The binder covered a mixed surface on the NEDD8-conjugating enzyme UBC12 from Coemansia: a helix bearing both hydrophobic and polar side chains, bordered by loops with nonpolar and acidic residues. The starting design, a 66-residue minibinder, met this surface with its second and third helices. All the structures and binding effects described here were predicted by computation, and none was measured.

Target sequence: MHKIWKQKKTEAELQKTPRESPARLRLQKELGELVLTPDTEVTPSADNIMEFVMTYRPTEGYYKDGEFKFQFEIDKEYPHEVPKVRCMQTIFHPNIDTDGKICLNILREDWRPVLNIQAVIFGLQSLFQIPNADDPLNKDAARLMNNDPAEFARTVRLLMRGRTVGSIRYDDVLVKKV

Starting binder sequence: RISFFFIFLFASVYEYLSPSLQRNLDLLLFFFYASGGNERAERLFKRYFDAIIKKSEEEEEERRRR

A model of the two together, with the target as the first chain:
Amino acid sequence: MHKIWKQKKTEAELQKTPRESPARLRLQKELGELVLTPDTEVTPSADNIMEFVMTYRPTEGYYKDGEFKFQFEIDKEYPHEVPKVRCMQTIFHPNIDTDGKICLNILREDWRPVLNIQAVIFGLQSLFQIPNADDPLNKDAARLMNNDPAEFARTVRLLMRGRTVGSIRYDDVLVKKV
Amino acid sequence: RISFFFIFLFASVYEYLSPSLQRNLDLLLFFFYASGGNERAERLFKRYFDAIIKKSEEEEEERRRR
């Protein structure tokens, strides 16, 4: 009698589906708690919350007026496994290679489970505001930035319009006029 | 360089933030100290701080409407 009602109450608590992994539940919570600046959006995949796209539109710096997209793939062992992140466009950046690989310490050797998706988003934004020439993935970009910042700025602007240079096809990443 | 403006701003509002917003601010401040903080980093932090405050105000308003 009383146990039956207690079991019904427990049944409501058990309506969490057994298919939701701890990583998925944590990710759902983190995505709902994100604080995003107006220049940043996060768009989950309709079919899989463990995959989502961050869109960043810097309003200042070398990459001003660009629109940059990053594919996130979250492992089932998250947060004990680092988020996999790649740039979805081919761009000219000291810390992002032409295949979209990203050199950011917290995505690699400095990842710690206390970090979260919010921290990664902020790290990516920082990479565009403060490109790091001291640990480059694209050494030509880093060298140009160190040696001739004005020419680096002009080269970034040119390639953001979409151009092929040698065998590399840079994407047009300029934000379209409204 | 040490920015006392950021320290003052942090201290003045930290205790009023929800636990979720406090955690996010803690991590971002730690990240900024690790990045060495330059002028663009400070502007990025200020934009994010404004977003945190706006989110906090929205959460407070939602609680009052309930």
């Amino acid at each position: 009698m009383h146990k039956i009602w207690k079991q019904k109450k427990t049944e409501a608590e058990l309506q969490k589906t057994p298919r939701e992994s701890p990583a998925r539940l944590r990710l759902q919570k983190e995505l709902g708690e994100l604080v995003l600046t107006p220049d940043t959006e996060v768009t989950p995949s309709a079919d899989n919350i463990m995959e989502f796209v961050m869109t960043y539109r810097p309003t200042e710096g070398y990459y001003k007026d660009g629109e940059f997209k990053f594919q996130f793939e979250i492992d089932k062992e998250y947060p004990h496994e680092v988020p996999k992140v790649r740039c979805m466009q081919t761009i000219f950046h000291p810390n992002i290679d032409t295949d979209g690989k990203i050199c950011l310490n917290i995505l690699r050797e400095d990842w710690r489970p206390v970090l979260n998706i919010q921290a990664v988003i902020f790290g990516l934004q920082s990479l565009f505001q403060i490109p790091n020439a001291d640990d480059p993935l694209n050494k030509d970009a880093a060298r140009l930035m160190n040696n001739d910042p004005a020419e680096f700025a002009r080269t970034v602007r040119l390639l953001m319009r979409g151009r092929t240079v040698g065998s590399i096809r840079y994407d047009d990443v300029l934000v379209k006029k409204v | 360089r040490i920015s006392f403006f950021f320290i003052f701003l942090f201290a003045s509002v930290y205790e009023y933030l929800s636990p979720s917003l406090q955690r996010n601010l803690d991590l971002l401040l730690f990240f900024f100290y690790a990045s060495g903080g330059n002028e663009r980093a400070e502007r990025l932090f200020k934009r994010y701080f404004d977003a945190i405050i706006k989110k906090s105000e929205e959460e407070e308003e939602e609680r009052r409407r309930r």

## Design 1: position 51

Mutating alanine 51 to tryptophan, in the binder's third helix, made the modelled interface deteriorate. Ala51 had rested against the target's Thr37, whereas the mutant could not be placed reliably on the target. The large indole ring probably had too little room beside this loop, and alanine was kept.

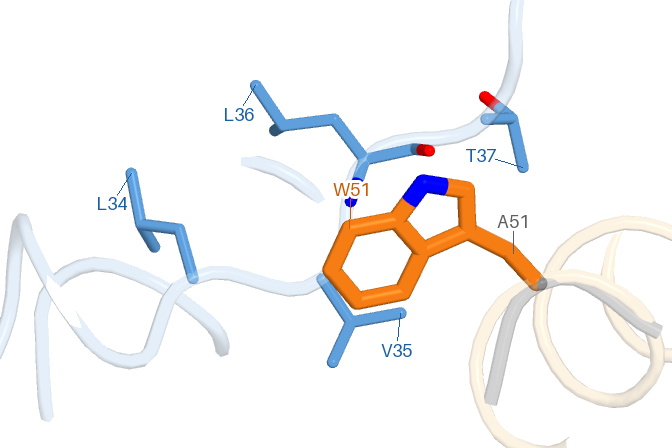
Alanine 51 to tryptophan, overlaid on the earlier pose near target Leu34, Val35, Leu36 and Thr37, with the old side chain gray, the new one orange and target residues blue. Only one of the repeated predictions is pictured each time, with dashes for its possible hydrogen bonds; the discussion ignores those that don't recur across predictions.

## Design 2: position 55

With lysine 55 changed to glutamine, the modelled interface deteriorated. Lys55, further along the third helix, had only grazed the target's Gly32, Leu34 and Val35, yet the mutant had no dependable pose. Such light contacts do not readily explain the loss. Lysine stayed.

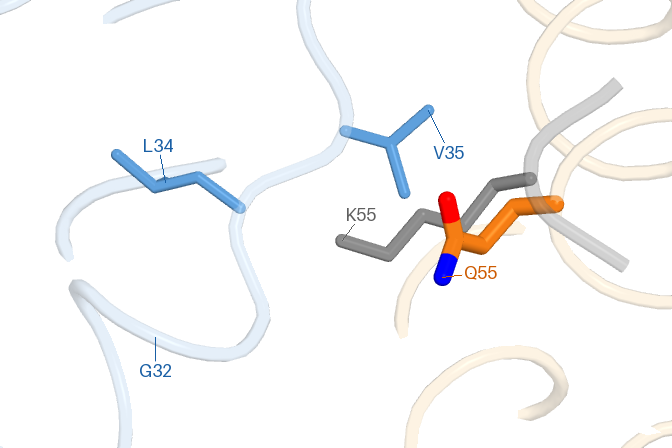
Lysine 55 to glutamine, beside target Gly32, Leu34 and Val35.

## Design 3: position 28

Changing leucine 28 to alanine, in the second helix, left the modelled interface essentially unchanged. Alanine still touched the target's Phe122, while binder Leu27 gained contact with target Gln118 and binder Phe31 with target Ala119. Leucine's extra bulk seemed dispensable, but the mutation was not adopted here.

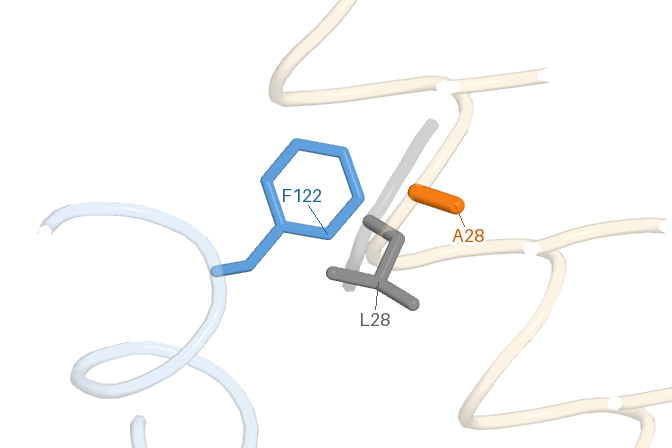
Leucine 28 to alanine, beside target Phe122.

## Design 4: position 24

The modelled interface improved when asparagine 24 became threonine. This second-helix residue had lain against the target's Gln118, and threonine also reached Val35, a nonpolar neighbor that plausibly suited its methyl group. Binder Phe31 gained contact with target Ala119, and binder Lys55 hydrogen-bonded to the target's Leu34 backbone, although binder Tyr48 lost its hydrogen bond to Gln118. This became the best design so far.

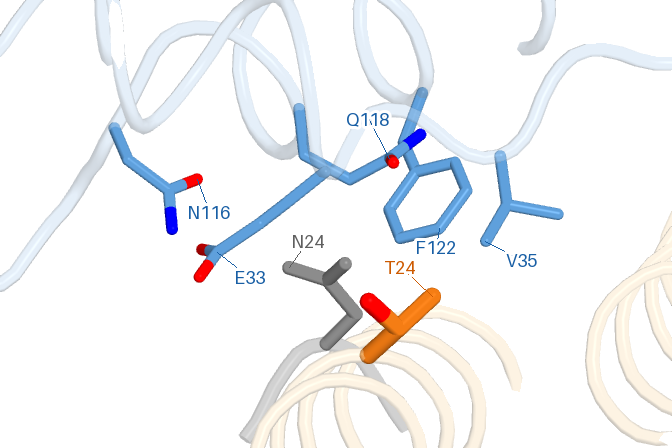
Asparagine 24 to threonine, among target Glu33, Val35, Asn116, Gln118 and Phe122.

## Design 5: position 28

Leucine 28 to alanine was tried again, now alongside Thr24, and the modelled interface improved. Ala28 kept its contact with the target's Phe122. Binder Phe32 now met that ring too, and binder Phe31 reached target Ile106 and Gly123. The smaller side chain may have let the helix settle more snugly in this background. The mutation was carried forward.

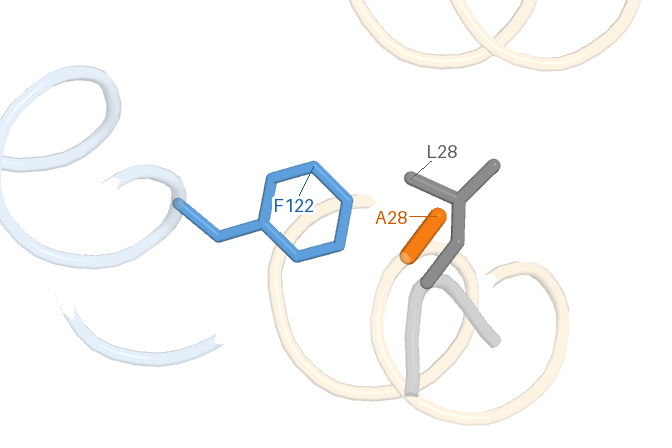
Leucine 28 to alanine in the Thr24 binder, beside target Phe122.

## Design 6: position 31

Mutating phenylalanine 31 to leucine caused the modelled interface to deteriorate. From the second helix, the ring had spanned the target's Ile106, Ala119, Phe122 and Gly123. Leucine reached only Phe122, and binder Phe32 lost touch with that residue. In this design, a smaller hydrophobic group apparently could not cover the patch, so Phe31 remained.

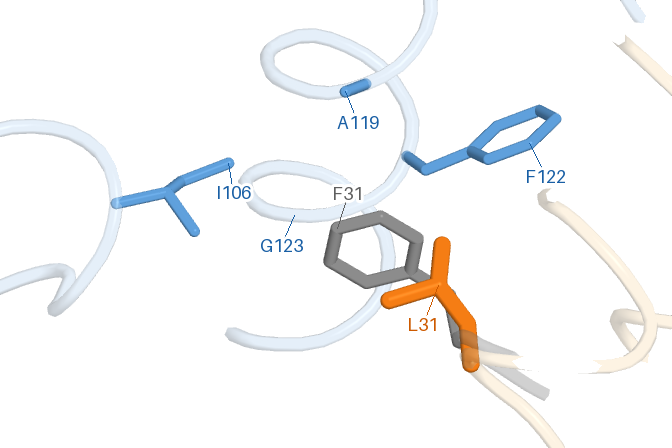
Phenylalanine 31 to leucine, near target Ile106, Ala119, Phe122 and Gly123.

## Design 7: position 32

After phenylalanine 32 was changed to isoleucine, the modelled interface deteriorated. Phe32 had lain against the target's Phe122 and Ser126, but isoleucine made no lasting contact. Other contacts rearranged: binder Ser20 gained a hydrogen bond to target Asn116, and binder Leu21 met target Val35 while Thr24 left it. The ring may have helped position the second helix, and it was retained.

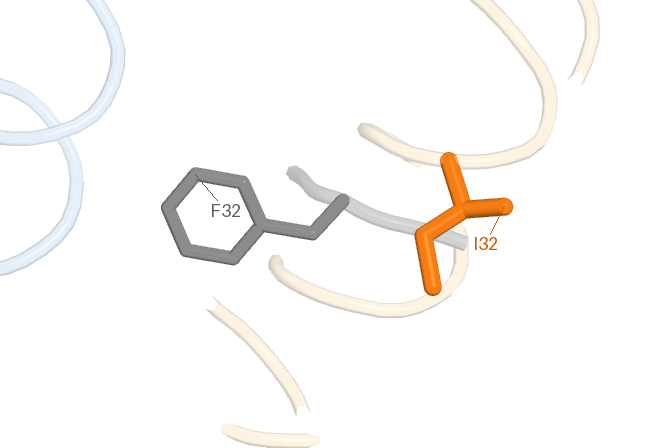
Phenylalanine 32 to isoleucine, with the old binder overlaid on the new pose and no target residue near enough to draw.

## Design 8: position 32

Changing phenylalanine 32 to proline made the modelled interface deteriorate sharply. In place of the ring's contacts with target Phe122 and Ser126, there was no trustworthy pose at all. Proline lacks the backbone amide hydrogen that a helix relies on, so it probably distorted the helix as well as removing the ring. It was discarded.

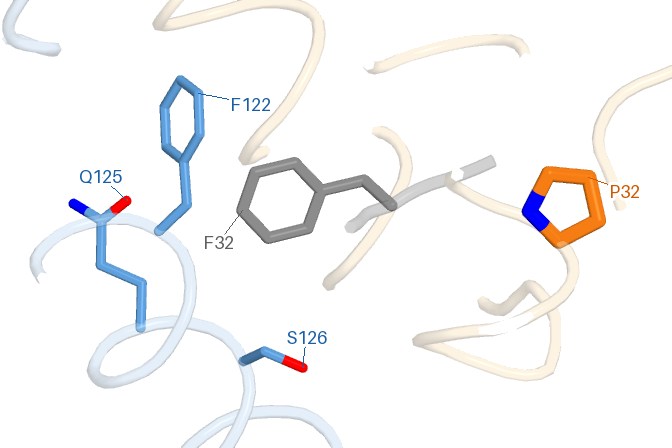
Phenylalanine 32 to proline, overlaid on the earlier pose near target Phe122, Gln125 and Ser126.

## Design 9: position 31

With phenylalanine 31 mutated to alanine, the modelled interface deteriorated severely, and the binder's placement became uncertain. A methyl group could hardly cover the target patch from Ile106 to Gly123. As with leucine, the result suggested that this version of the binder depended on the ring, which stayed.

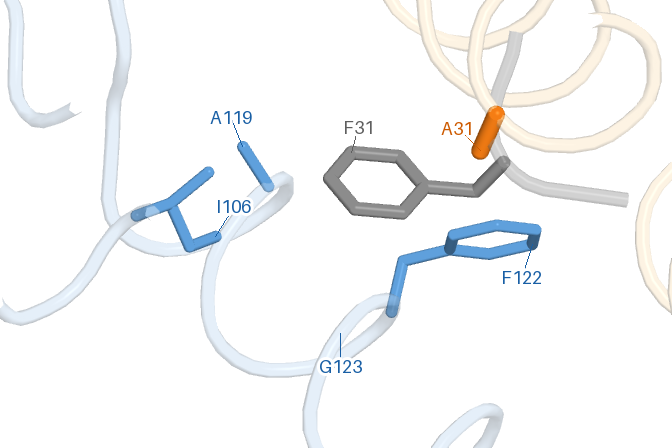
Phenylalanine 31 to alanine, near target Ile106, Ala119, Phe122 and Gly123.

## Design 10: position 20

The modelled interface held about level when serine 20, early in the second helix, became arginine. Serine had hydrogen-bonded to the target's Glu33, and arginine formed a salt bridge with it and a hydrogen bond to its backbone. Binder Arg23 no longer sat near the like-charged target Lys29, but binder Lys55 lost its bond to the target's Leu34 backbone. Gains and losses may have cancelled, and serine was kept.

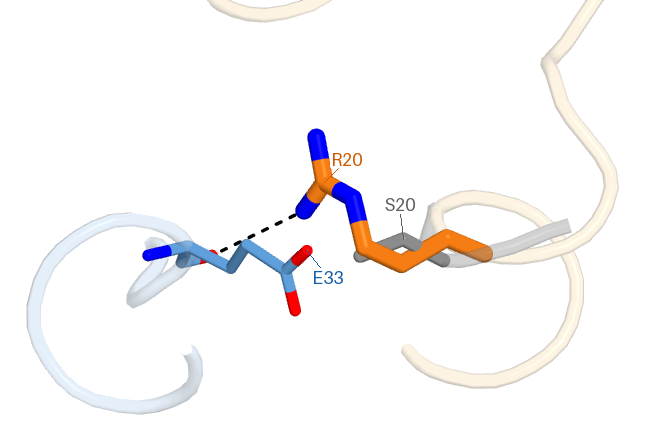
Serine 20 to arginine, beside target Glu33.

## Design 11: position 28

Mutating alanine 28 to lysine brought a large deterioration in the modelled interface. Alanine had sat against the target's Phe122, while the lysine mutant found no reliable pose. Because leucine had been tolerated here, burying a charge seemed a likelier cause than size alone. Ala28 remained.

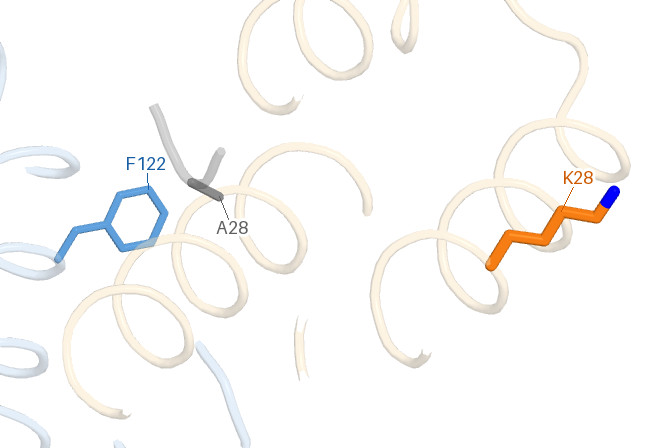
Alanine 28 to lysine, overlaid on the earlier pose beside target Phe122.

## Design 12: position 48

When tyrosine 48 in the third helix was changed to asparagine, the modelled interface improved. Tyrosine had touched the target's Val35, Leu36, Thr37, Phe122 and Gln125, hydrogen-bonding to the last. Asparagine kept only the Phe122 contact and that hydrogen bond, but binder Leu44 now met target Ser126 and binder Ala51 met target Thr37. The compact amide perhaps let the helix sit closer. This became the best design so far.

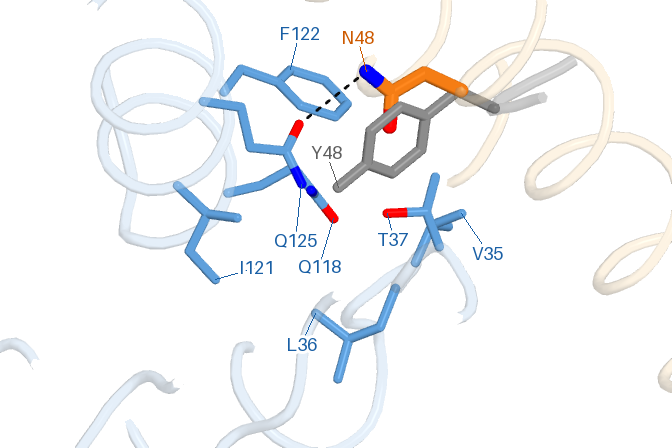
Tyrosine 48 to asparagine, among target Val35, Leu36, Thr37, Phe122 and Gln125.

## Design 13: position 39

Changing glutamate 39 to proline made no appreciable difference to the modelled interface. Neither residue held a contact with the target, though binder Ala41 gained one with target Ile130. Proline is often tolerated at the start of a helix, which was where this position lay. The mutation was not adopted.

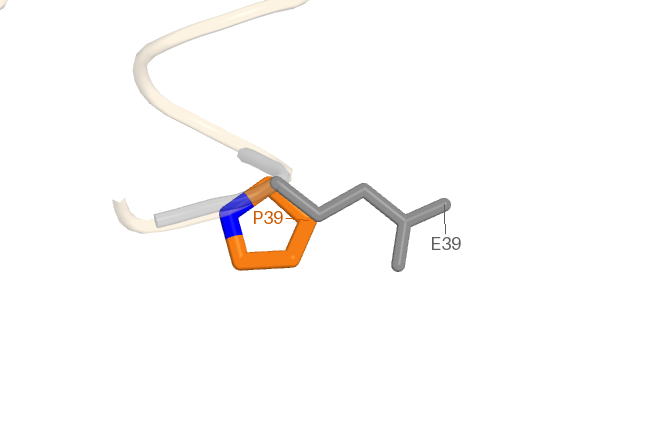
Glutamate 39 to proline, with no target residue near enough to draw.

## Design 14: position 51

The modelled interface deteriorated greatly when alanine 51 became leucine. Alanine had fitted against the target's Thr37, but with leucine the binder could not be positioned with any certainty. Together with the tryptophan result, this pointed to a tight space along the loop. Alanine again stayed.

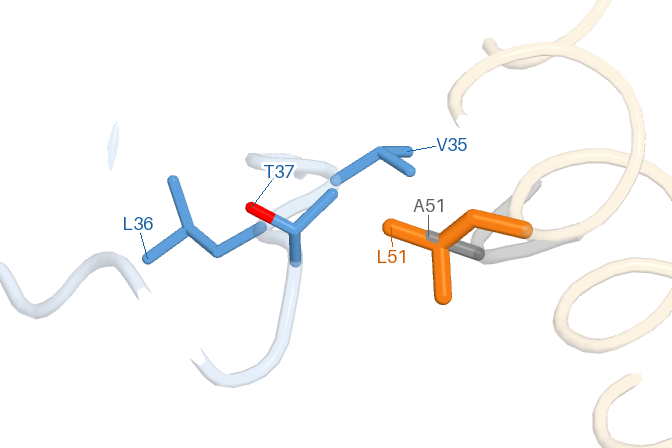
Alanine 51 to leucine, near target Val35, Leu36 and Thr37.

## Design 15: positions 12, 30, 31 and 47

This design combined serine 12 to arginine, phenylalanine 30 to methionine, phenylalanine 31 to alanine and arginine 47 to lysine, and the modelled interface improved. In the third helix, Arg47 had formed a salt bridge with the target's Glu60, whereas Lys47 paired with Asp39 and hydrogen-bonded to Thr59. First-helix position 12 stayed clear of the target, and Met30 brushed target Leu115 where phenylalanine had made no steady contact. Ala31 only skimmed target Phe122 and Ser126, and binder Lys55 lost a hydrogen bond to the target's Gly32 backbone.

No single mutation could be credited. Ala31 had been very damaging alone, so its companions or the earlier change to Asn48 may have reduced the need for the ring. All four were carried forward.

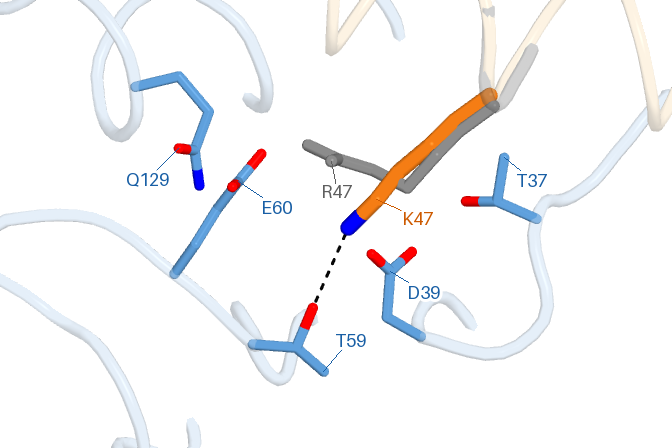
Arginine 47 to lysine, among target Thr37, Asp39, Thr59, Glu60 and Gln129.

## Design 16: position 48

Mutating asparagine 48 to serine made the modelled interface deteriorate drastically. Serine still touched the target's Phe122 but lost the hydrogen bond to Gln125, and binder Ile52 parted from target Val35. Both tyrosine and asparagine had made that bond, so serine was probably too short to supply it. Asparagine was retained.

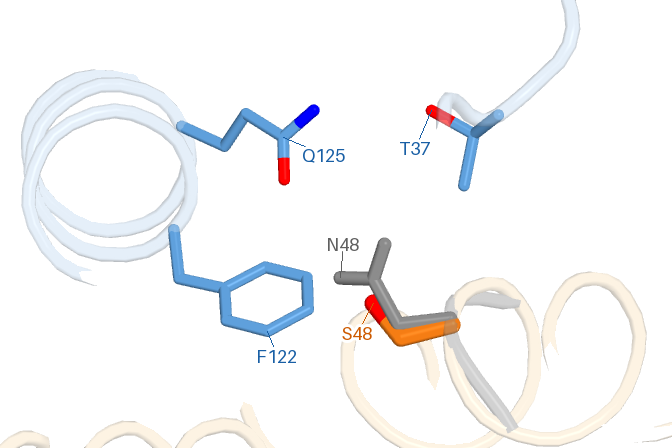
Asparagine 48 to serine, near target Thr37, Phe122 and Gln125.

## Design 17: position 6

With phenylalanine 6 changed to methionine, the modelled interface deteriorated. Neither side chain at this first-helix position made steady contact with the target, so the contacts did not explain the result. Phenylalanine stayed.

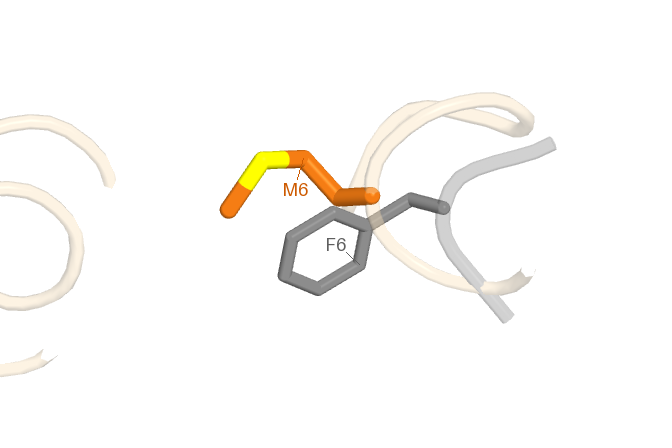
Phenylalanine 6 to methionine, with no target residue near enough to draw.

## What the predictions favored

Design 15 was the best overall, with a confidently predicted interface that was greatly improved over the start. It carried Arg12, Thr24, Ala28, Met30, Ala31, Lys47 and Asn48.

Final binder sequence: RISFFFIFLFARVYEYLSPSLQRTLDLALMAFYASGGNERAERLFKKNFDAIIKKSEEEEEERRRR

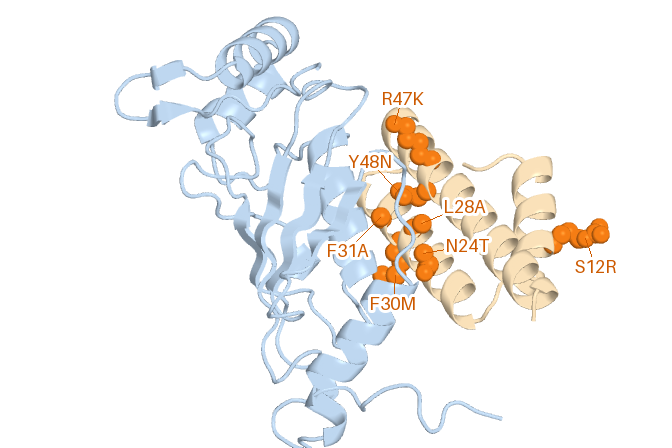
The final complex, with the target pale blue, the binder pale orange and side chains that differ from the start as orange spheres.

The predictions favored surrounding the target's Phe122 with compact or nonpolar binder side chains: threonine at 24, leucine at 27, alanine at 28 and, at 48, an asparagine able to reach target Gln125. Along the target's Val35 to Thr37 loop, they favored alanine at binder position 51 and lysine at 55, with Ile52 against Val35. Binder Leu44 covered target Gln125, Ser126 and Gln129.

Polar residues held the edges of the final model. Binder Ser20 and Ser35 hydrogen-bonded to target Glu33 and Ser126, and binder Arg43 and Lys47 paired with target Glu60 and Asp39, respectively.

In the binder, the predictions argued against bulk at 51, lysine at 28, serine at 48, isoleucine or proline at 32, and methionine at 6. Shrinking Phe31 was disfavored on its own and succeeded only in company with other mutations.